A nanobody against a bacterial chemotaxis signal transduction protein

The target is a chemotaxis signal transduction protein from Gammaproteobacteria, or possibly one domain of such a protein. The binder is a nanobody of 125 residues, and both chains are numbered sequentially rather than by an antibody scheme.

Target sequence: MSSLAVVVWSAGSQLFALEASRIRALQPYSPDPAPLHLHQLLPGLVIEPALFCLGCQTADDQLCWLAIGSEPQHVQLSTDSIQPLPAALQHARQHPALRALAWYQNRPLTVLDGTLLS

Starting nanobody: QVQLVESGGGSVQAGGSLRLSCAASGQTRRFSWVGWFRQAPGKEREGVAALIKLTGGTYYADSVKGRFTVSLDNAKNTVYLQMNSLKPEDTALYYCAAELDTPYSSPDDTDNIYWGQGTQVTVSA

Predicted complex (target, then binder):
């Protein structure tokens, strides 16, 4: 049974994760350079002040800053718990970085593909 | 006040089907996810299926994947669990659950998760 190292945070009560191997930095929120906000990618997500910026390596080896509202936690997810989004949702207006769902502590968690943030 | 009321449980022979319903009321526009859990006698409560409202994404426990389907009727604020190809191992008390989306939560904050009282499903061999 293999596992995937991720960092987990919440946006409101919704849980998100990124693969830990893509994370390069964590720092207090700064508006410069302007970070990406998840509510800009997912209309309808709760809007809250960001407390941290998470530095993610993208596919072209650039650094993308993601603003987050809670301190991320390092977690090992069983790869058996990770399920791709259903094909029916691929027709919706969903951001391409939404890749999969997982179950974490009796709550669903959305796994993002950090290479597609930008 | 958030309320979740399950119905549709009952007895069925192995191979049969049941459809559970969960009528939701109160602040339902603020649910971040809805889902189903179950607890068999002498076992821990386990997650069965969940649906994230923002994205429509669904998750299923390995033991039910391919047999159970979770869905949401937004107009009726009703969550369904369609259970096909039922096995005696599926016998349990089934609970509906939902979480209110609140600002400034943390990954370990579970204070906004609401539970129904459960509906019994019994599958005979």
């Amino acid at each position: 049974m293999s596992s995937l190292a991720v960092v987990v945070w919440s946006a409101g009560s919704q849980l998100f994760a990124l693969e830990a191997s893509r994370i390069r930095a964590l720092q207090p929120y700064s508006p410069d350079p302007a970070p990406l906000h998840l509510h800009q990618l997912l209309p309808g997500l709760v809007i809250e002040p960001a407390l941290f910026c998470l530095g993610c390596q993208t596919a072209d080896d650039q650094l993308c800053w993601l603003a987050i509202g809670s301190e991320p936690q390092h977690v090992q997810l069983s790869t058996d718990s990770i399920q791709p989004l259903p094909a029916a949702l691929q027709h919706a207006r969903q951001h391409p970085a939404l890749r999969a769902l997982a179950w974490y502590q009796n709550r669903p968690l959305t796994v993002l593909d950090g290479t597609l943030l930008s | 006040q958030v309320q979740l009321v399950e119905s549709g449980g009952g007895s069925v022979q192995a191979g049969g089907s049941l459809r559970l319903s969960c009528a939701a009321s109160g602040q339902t526009r603020r649910f971040s996810w809805v889902g189903w859990f179950r607890q068999a006698p002498g076992k821990e409560r386990e997650g069965v299926a969940a649906l994230i409202k923002l994205t429509g994404g669904t998750y299923y426990a390995d033991s039910v994947k391919g047999r159970f389907t979770v869905s949401l009727d937004n107009a009726k604020n009703t969550v369904y669990l369609q259970m096909n190809s039922l096995k005696p191992e599926d016998t349990a008390l089934y609970y509906c659950a939902a979480e209110l989306d609140t600002p400034y939560s943390s990954p370990d904050d579970t204070d906004n998760i609401y539970w129904g009282q459960g509906t019994q499903v019994t599958v005979s061999a």

The site spreads across several of the target's strands, their connecting loops and some helical residues. It takes in the stretch from Val8 to Leu15, loop residues between Leu42 and Pro49, and the segment from Leu101 to Thr110, with Gln73, Gln83, Leu85 and Leu89 among the other residues involved. All structures described here are predicted, and every effect on binding is computed from those models rather than measured.

In the first mutant, with asparagine in place of Ser105 in the binder's CDR3, predicted recognition of the target is about equal to that of the starting design. The serine makes a side-chain hydrogen bond to target Ser13 and a backbone hydrogen bond to target Ser10. Asparagine keeps only the backbone bond, which suggests that the hydroxyl's contribution is dispensable. The starting design remains the best so far, and replacements are carried forward only when they improve on the best.

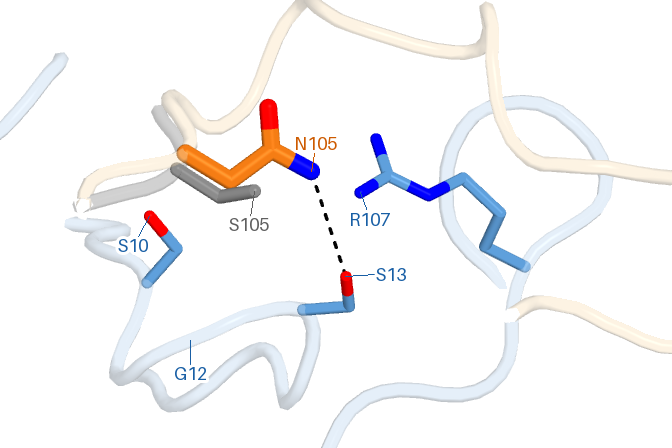
Asparagine (orange) in place of binder Ser105 (gray), with target Ser10, Gly12, Ser13 and Arg107 in blue. In every panel, a dashed line is a polar contact in that particular model; the description keeps to bonds found in a majority of the models.

With alanine in place of Trp33 in CDR1, predicted binding trails far behind that of the best design so far. The tryptophan rests against target Pro108, a favorable pairing of a flat aromatic face with a proline ring. The alanine mutant cannot be placed on the target with any confidence, probably because a methyl group leaves most of that space empty.

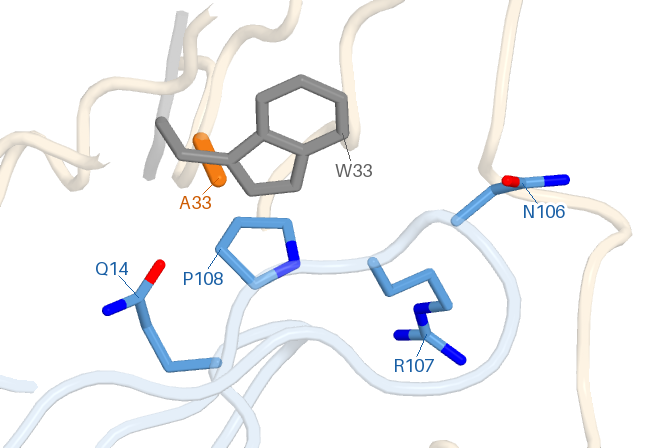
Alanine in place of binder Trp33, with target Gln14, Asn106, Arg107 and Pro108.

The mutant with threonine in place of Ser106 in CDR3 is expected to bind about as well as the best design so far. Serine only grazes target Ser10, Ser70 and Arg107, and threonine grazes Ser10 and Arg107. The added methyl group appears to find neither a pocket nor an obstacle.

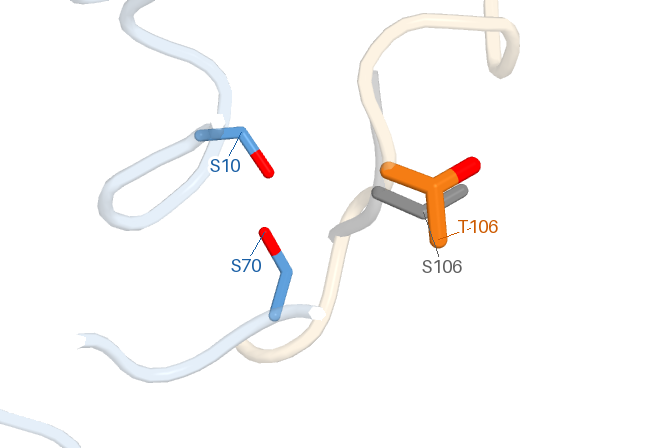
Threonine in place of binder Ser106, with target Ser10 and Ser70.

The next mutant has phenylalanine in place of Glu99 in CDR3, and its predicted binding is greatly diminished. Glutamate lies against target Ser13 and forms a salt bridge with target Arg107. With phenylalanine, no reliable arrangement of the complex emerges. Loss of the charge pair is a plausible cause, although this mutant alone cannot separate it from the effect of adding a bulky ring.

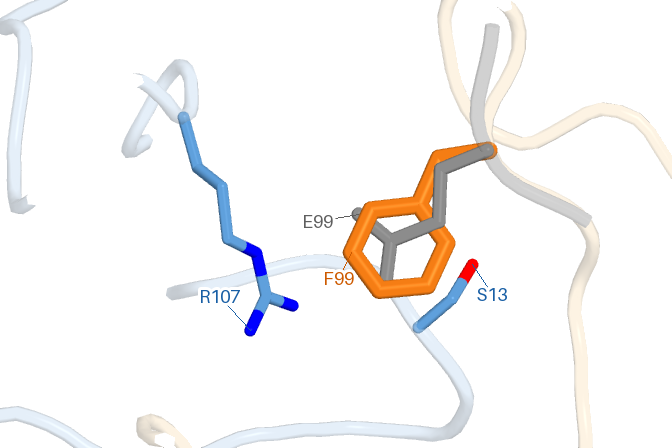
Phenylalanine in place of binder Glu99, with target Ser13 and Arg107.

With methionine in place of Ile52 in CDR2, modelled binding is essentially unaffected. Both side chains sit against target Leu101 and Pro108. This nonpolar patch seems to accept a flexible chain as readily as a branched one of similar size.

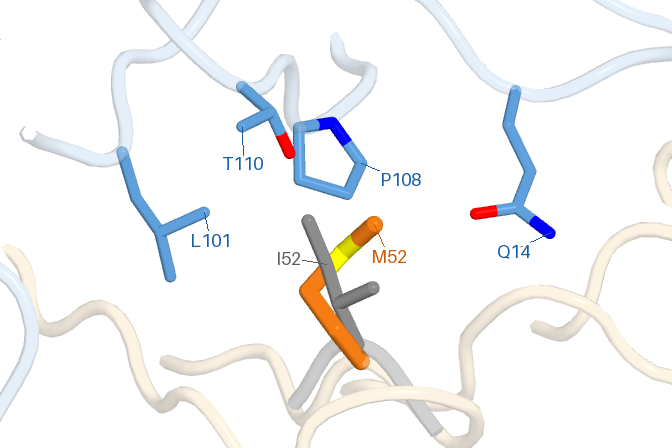
Methionine in place of binder Ile52, with target Gln14, Leu101, Pro108 and Thr110.

Where valine stands in place of Thr102 in CDR3, predicted affinity climbs. Both residues hydrogen-bond to target Ser13 through their backbone, so the contacts do not explain the gain. Valine has nearly the shape of threonine, with a methyl group for the hydroxyl, and it may be easier to shield from water or may subtly favor the bound shape of the loop. This mutant becomes the best design so far, and all later mutants carry Val102.

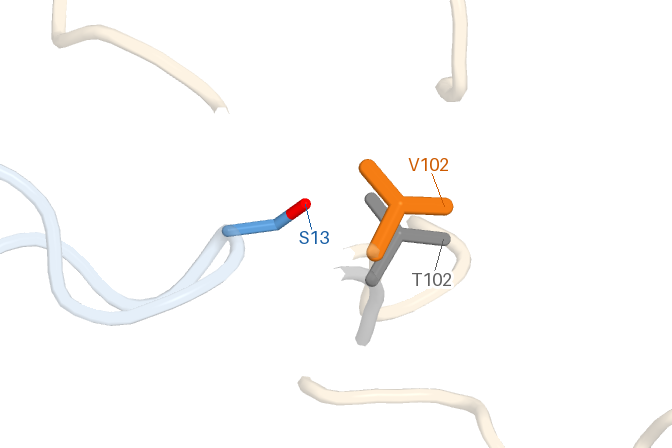
Valine in place of binder Thr102, with target Ser13.

In the mutant with tyrosine in place of Trp33, predicted recognition is much poorer than in the best design so far. In that design the tryptophan contacts both Arg107 and Pro108 of the target, whereas tyrosine retains only the proline. Taken with the alanine mutant, this implies that the position needs the breadth of the two-ring indole, and that an aromatic ring as such is not enough.

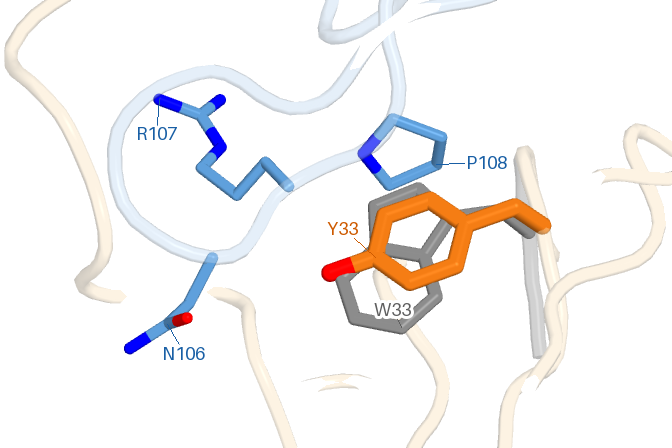
Tyrosine in place of binder Trp33, with target Asn106, Arg107 and Pro108.

With leucine in place of Gly57 in CDR2, computed binding surpasses that of the best design so far. Glycine, having no side chain, only brushes target Leu89 and Leu101. Leucine settles against both and reaches target Leu85 as well. The gain probably comes from covering this cluster of leucines, since nonpolar surfaces that meet are removed from water together. Leu57 is carried forward alongside Val102 in the new best design.

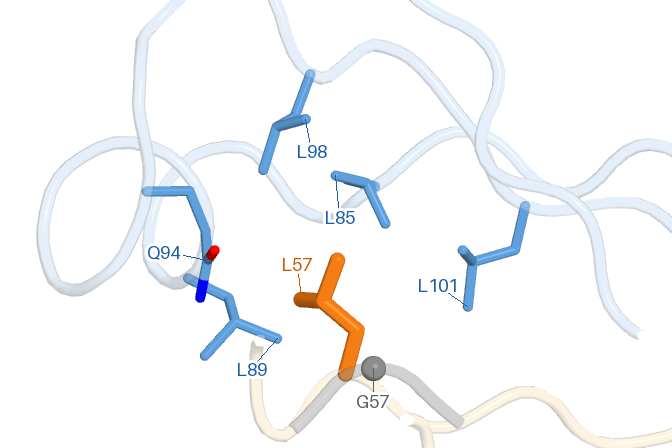
Leucine in place of binder Gly57, with target Leu85, Leu89, Gln94, Leu98 and Leu101.

The mutant with lysine in place of Asp101 in CDR3 is predicted to bind less avidly than the best design so far. Aspartate accepts a hydrogen bond from the backbone of target Ser13, a role that lysine's amino group cannot fill, and the lysine lies against target Gly12 instead. Nearby, binder Val102 loses its backbone-to-backbone bond with Ser13, binder Ser106 its bond to target Ser10, and binder Tyr104 its packing against target Glu48. New bonds from binder Ser32 and Ser105 apparently do not compensate, suggesting that the aspartate helps keep the loop in register.

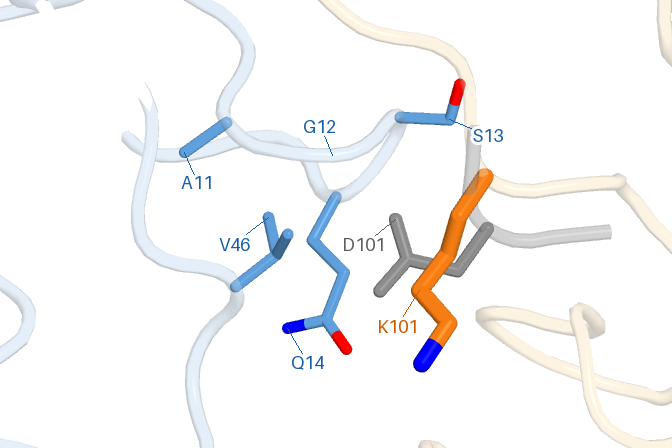
Lysine in place of binder Asp101, with target Ala11, Gly12, Ser13, Gln14 and Val46.

Another mutant has glycine in place of Tyr104 in CDR3, and its predicted binding is preserved. Tyrosine lies against target Glu48 and Pro49 and makes a backbone hydrogen bond to Glu48. Glycine gives up the packing but keeps the bond, while binder Asp101 gains a hydrogen bond to target Gln14 and binder Pro103 meets target Val46. Either the ring contributes little or these adjustments offset its loss.

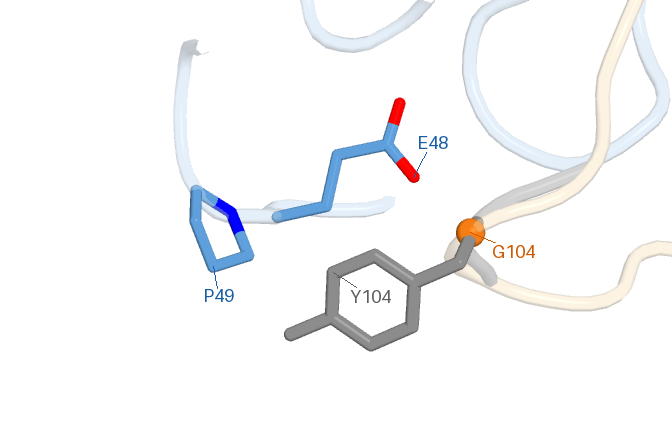
Glycine in place of binder Tyr104, with target Glu48 and Pro49.

With serine in place of Arg29 in CDR1, computed binding is much the same as in the best design so far. Neither residue makes a lasting contact with the target, which is consistent with the indifference to both length and charge.

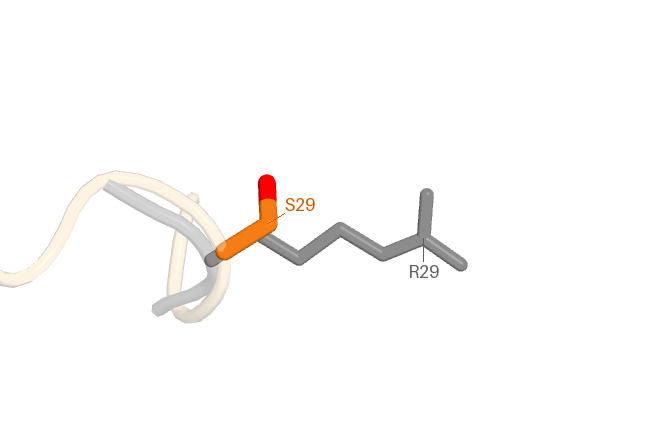
Serine in place of binder Arg29, with no target residue near enough to be drawn.

Where isoleucine stands in place of Ala50 in CDR2, predicted affinity slips. Alanine already meets target Trp103 and Pro108, and isoleucine touches the same pair without gaining a partner. The contacts do not reveal the cause, but a larger, branched side chain may crowd a space that a methyl group fills adequately. The contrast with position 57 suggests that nonpolar bulk helps only where there is room for it.

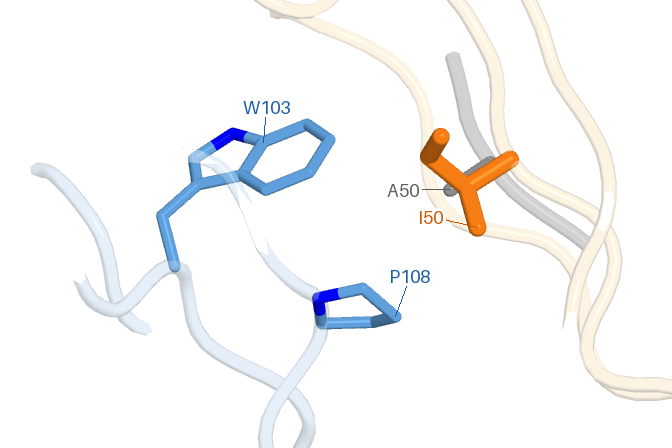
Isoleucine in place of binder Ala50, with target Trp103 and Pro108.

In the mutant with arginine in place of Tyr104, predicted recognition is poorer than in the best design so far. The residue abandons target Glu48 and Pro49, including the backbone bond to Glu48. It lies instead against target Ser13, Leu15 and Arg107, bonding to the Ser13 backbone and bringing two positive charges close together. Binder Val102 and Ser106 lose their backbone bonds to the target, although binder Ser32 and Asp101 gain bonds to Ser13. Since glycine is tolerated here, the likely cost is charge repulsion and the rearranged loop rather than the missing ring.

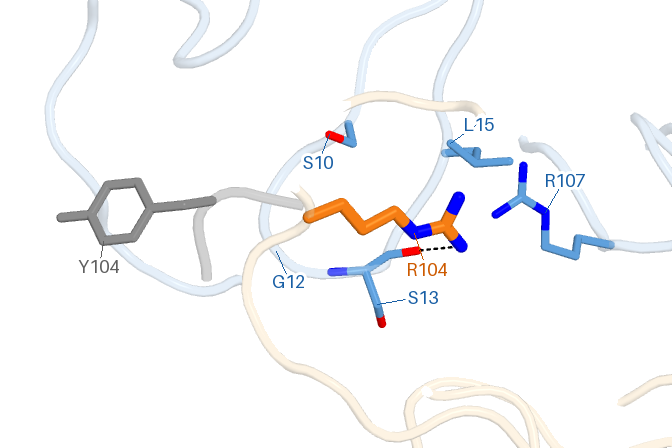
Arginine in place of binder Tyr104, with the earlier binder laid onto the new pose, beside target Ser10, Gly12, Ser13, Leu15 and Arg107.

With methionine in place of Leu100 in CDR3, predicted binding resembles that of the best design so far. Each residue engages target Ser13 through a backbone hydrogen bond, so exchanging one nonpolar side chain for another leaves the interaction intact.

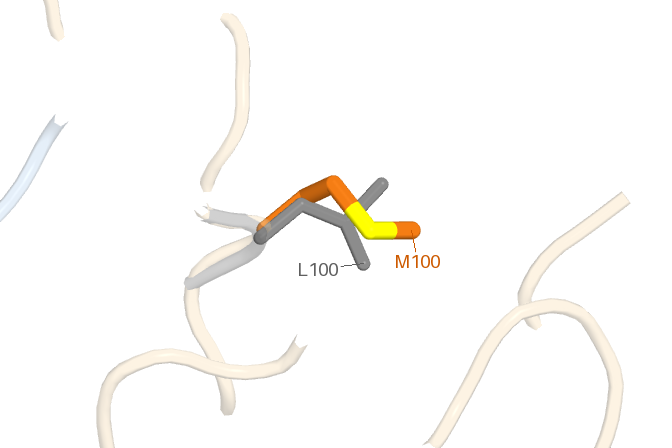
Methionine in place of binder Leu100, with no target residue near enough to be drawn.

The mutant with leucine in place of Asp108 in CDR3 is expected to bind about as well as the best design so far. Aspartate only skims target Gln73, Gln105 and Arg107, and leucine skims Gln73 alone. This aspartate forms no salt bridge with the arginine, which may be why its charge can be spared.

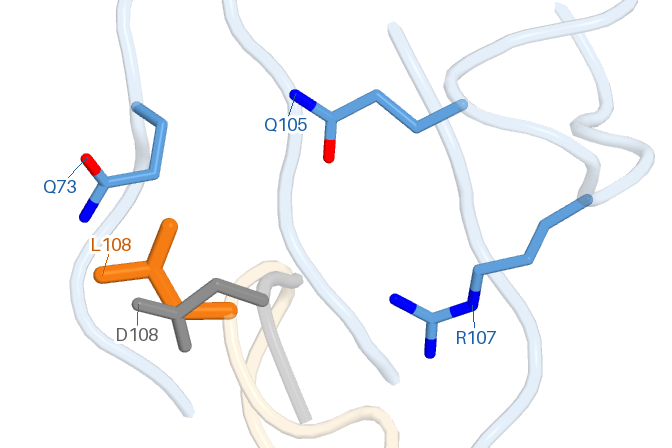
Leucine in place of binder Asp108, with target Gln73, Gln105 and Arg107.

A further mutant has serine in place of Glu99, and its predicted binding is sharply diminished. Serine hydrogen-bonds to target Ser13, but the salt bridge to target Arg107 is gone. Binder Trp33 also loses contact with that arginine, binder Tyr104 its packing against target Glu48, and binder Ser106 its bond to target Ser10. New backbone bonds from binder Arg45 and Gly47 to target Asn106 do not make up the difference. Because a small polar residue and a large aromatic one both fare badly, the missing carboxylate is the most likely common cause.

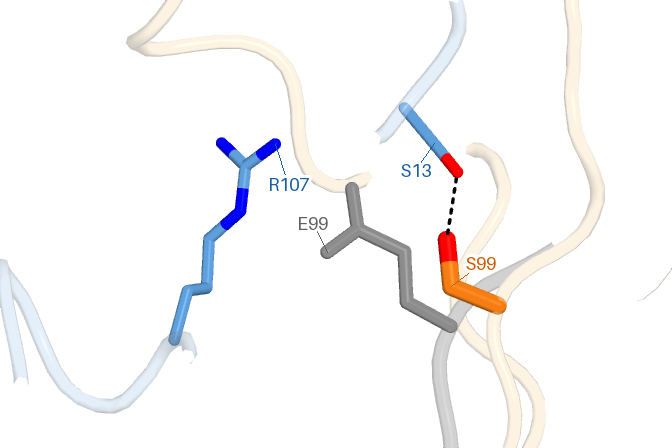
Serine in place of binder Glu99, with target Ser13 and Arg107.

With glutamate in place of Asp108, modelled binding shows no clear change. The longer side chain turns a glancing contact with target Gln73 into packing and a hydrogen bond. A new polar bond may bring little net benefit when both partners could otherwise bond to water, and the similar results with aspartate, leucine and glutamate point to a permissive position.

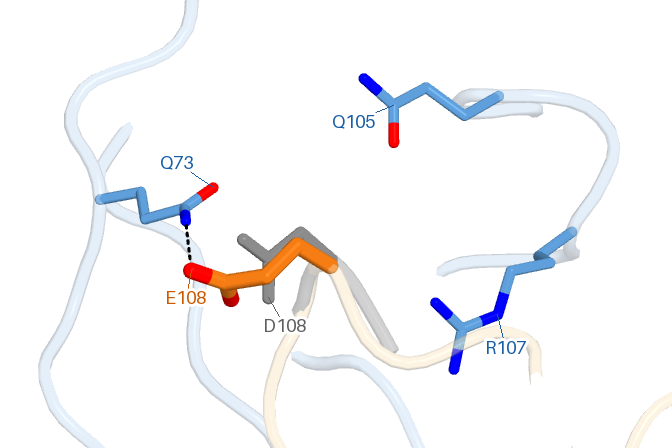
Glutamate in place of binder Asp108, with target Gln73, Gln105 and Arg107.

Where histidine stands in place of Pro107 in CDR3, predicted affinity falls steeply. The proline nestles against target Val8, Trp9 and Gln73 and makes a backbone hydrogen bond to target Arg107. Histidine holds no stable contact at all. Binder Val102 also loses its backbone-to-backbone bond with target Ser13, and binder Tyr104 its packing against target Glu48 and Pro49. Such widespread losses suggest that the compact, rigid proline both fits its niche and shapes the surrounding loop.

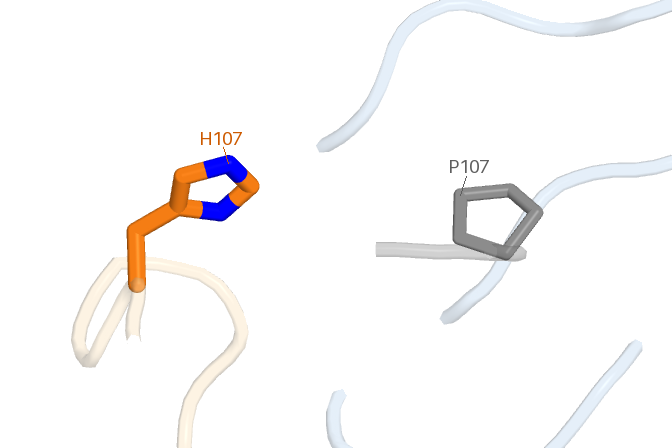
Histidine in place of binder Pro107, with the earlier binder laid onto the new pose and no target residue near enough to be drawn.

The best design overall carries two replacements, valine in place of Thr102 and leucine in place of Gly57. It is predicted to bind far better than the starting nanobody, although its modelled interface is only moderately certain.

Final nanobody: QVQLVESGGGSVQAGGSLRLSCAASGQTRRFSWVGWFRQAPGKEREGVAALIKLTGLTYYADSVKGRFTVSLDNAKNTVYLQMNSLKPEDTALYYCAAELDVPYSSPDDTDNIYWGQGTQVTVSA

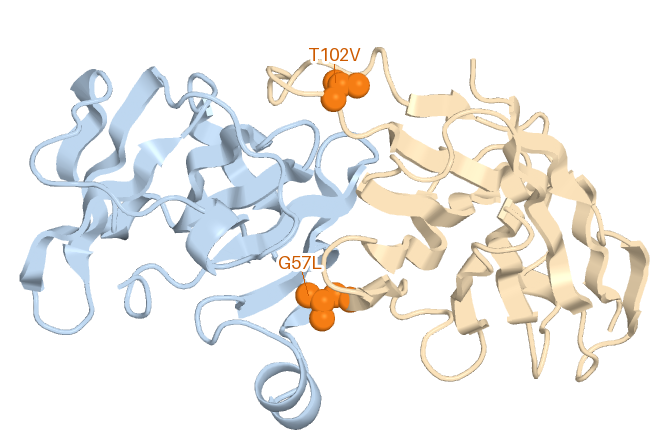
The whole final complex, with the target in pale blue, the binder in pale orange, and the binder's Leu57 and Val102 side chains as orange spheres.

The predictions favor a binder that holds target Arg107 and Pro108 with a glutamate at position 99 for the salt bridge and a tryptophan at position 33 for broad packing. They favor proline at binder position 107, against target Val8 and Trp9, and a CDR3 that keeps its hydrogen bonds to target Ser10 and Ser13, with aspartate at 101 and valine at 102. On the nonpolar part of the site, they favor side chains sized to the space: leucine at 57 over target Leu85, Leu89 and Leu101, isoleucine or methionine at 52, and a small alanine at 50 against target Trp103 and Pro108. Binder Phe37, Leu54 and Tyr59 also pack against the target, but their requirements are untested.

Binder positions 29, 100, 105, 106 and 108 tolerate the replacements tried, and 104 tolerates glycine. What the predictions disfavor is removing the charge at 99, shrinking the ring at 33, displacing the proline at 107, adding bulk at 50, or placing positively charged side chains at 101 and 104, near the target's Ser13 loop.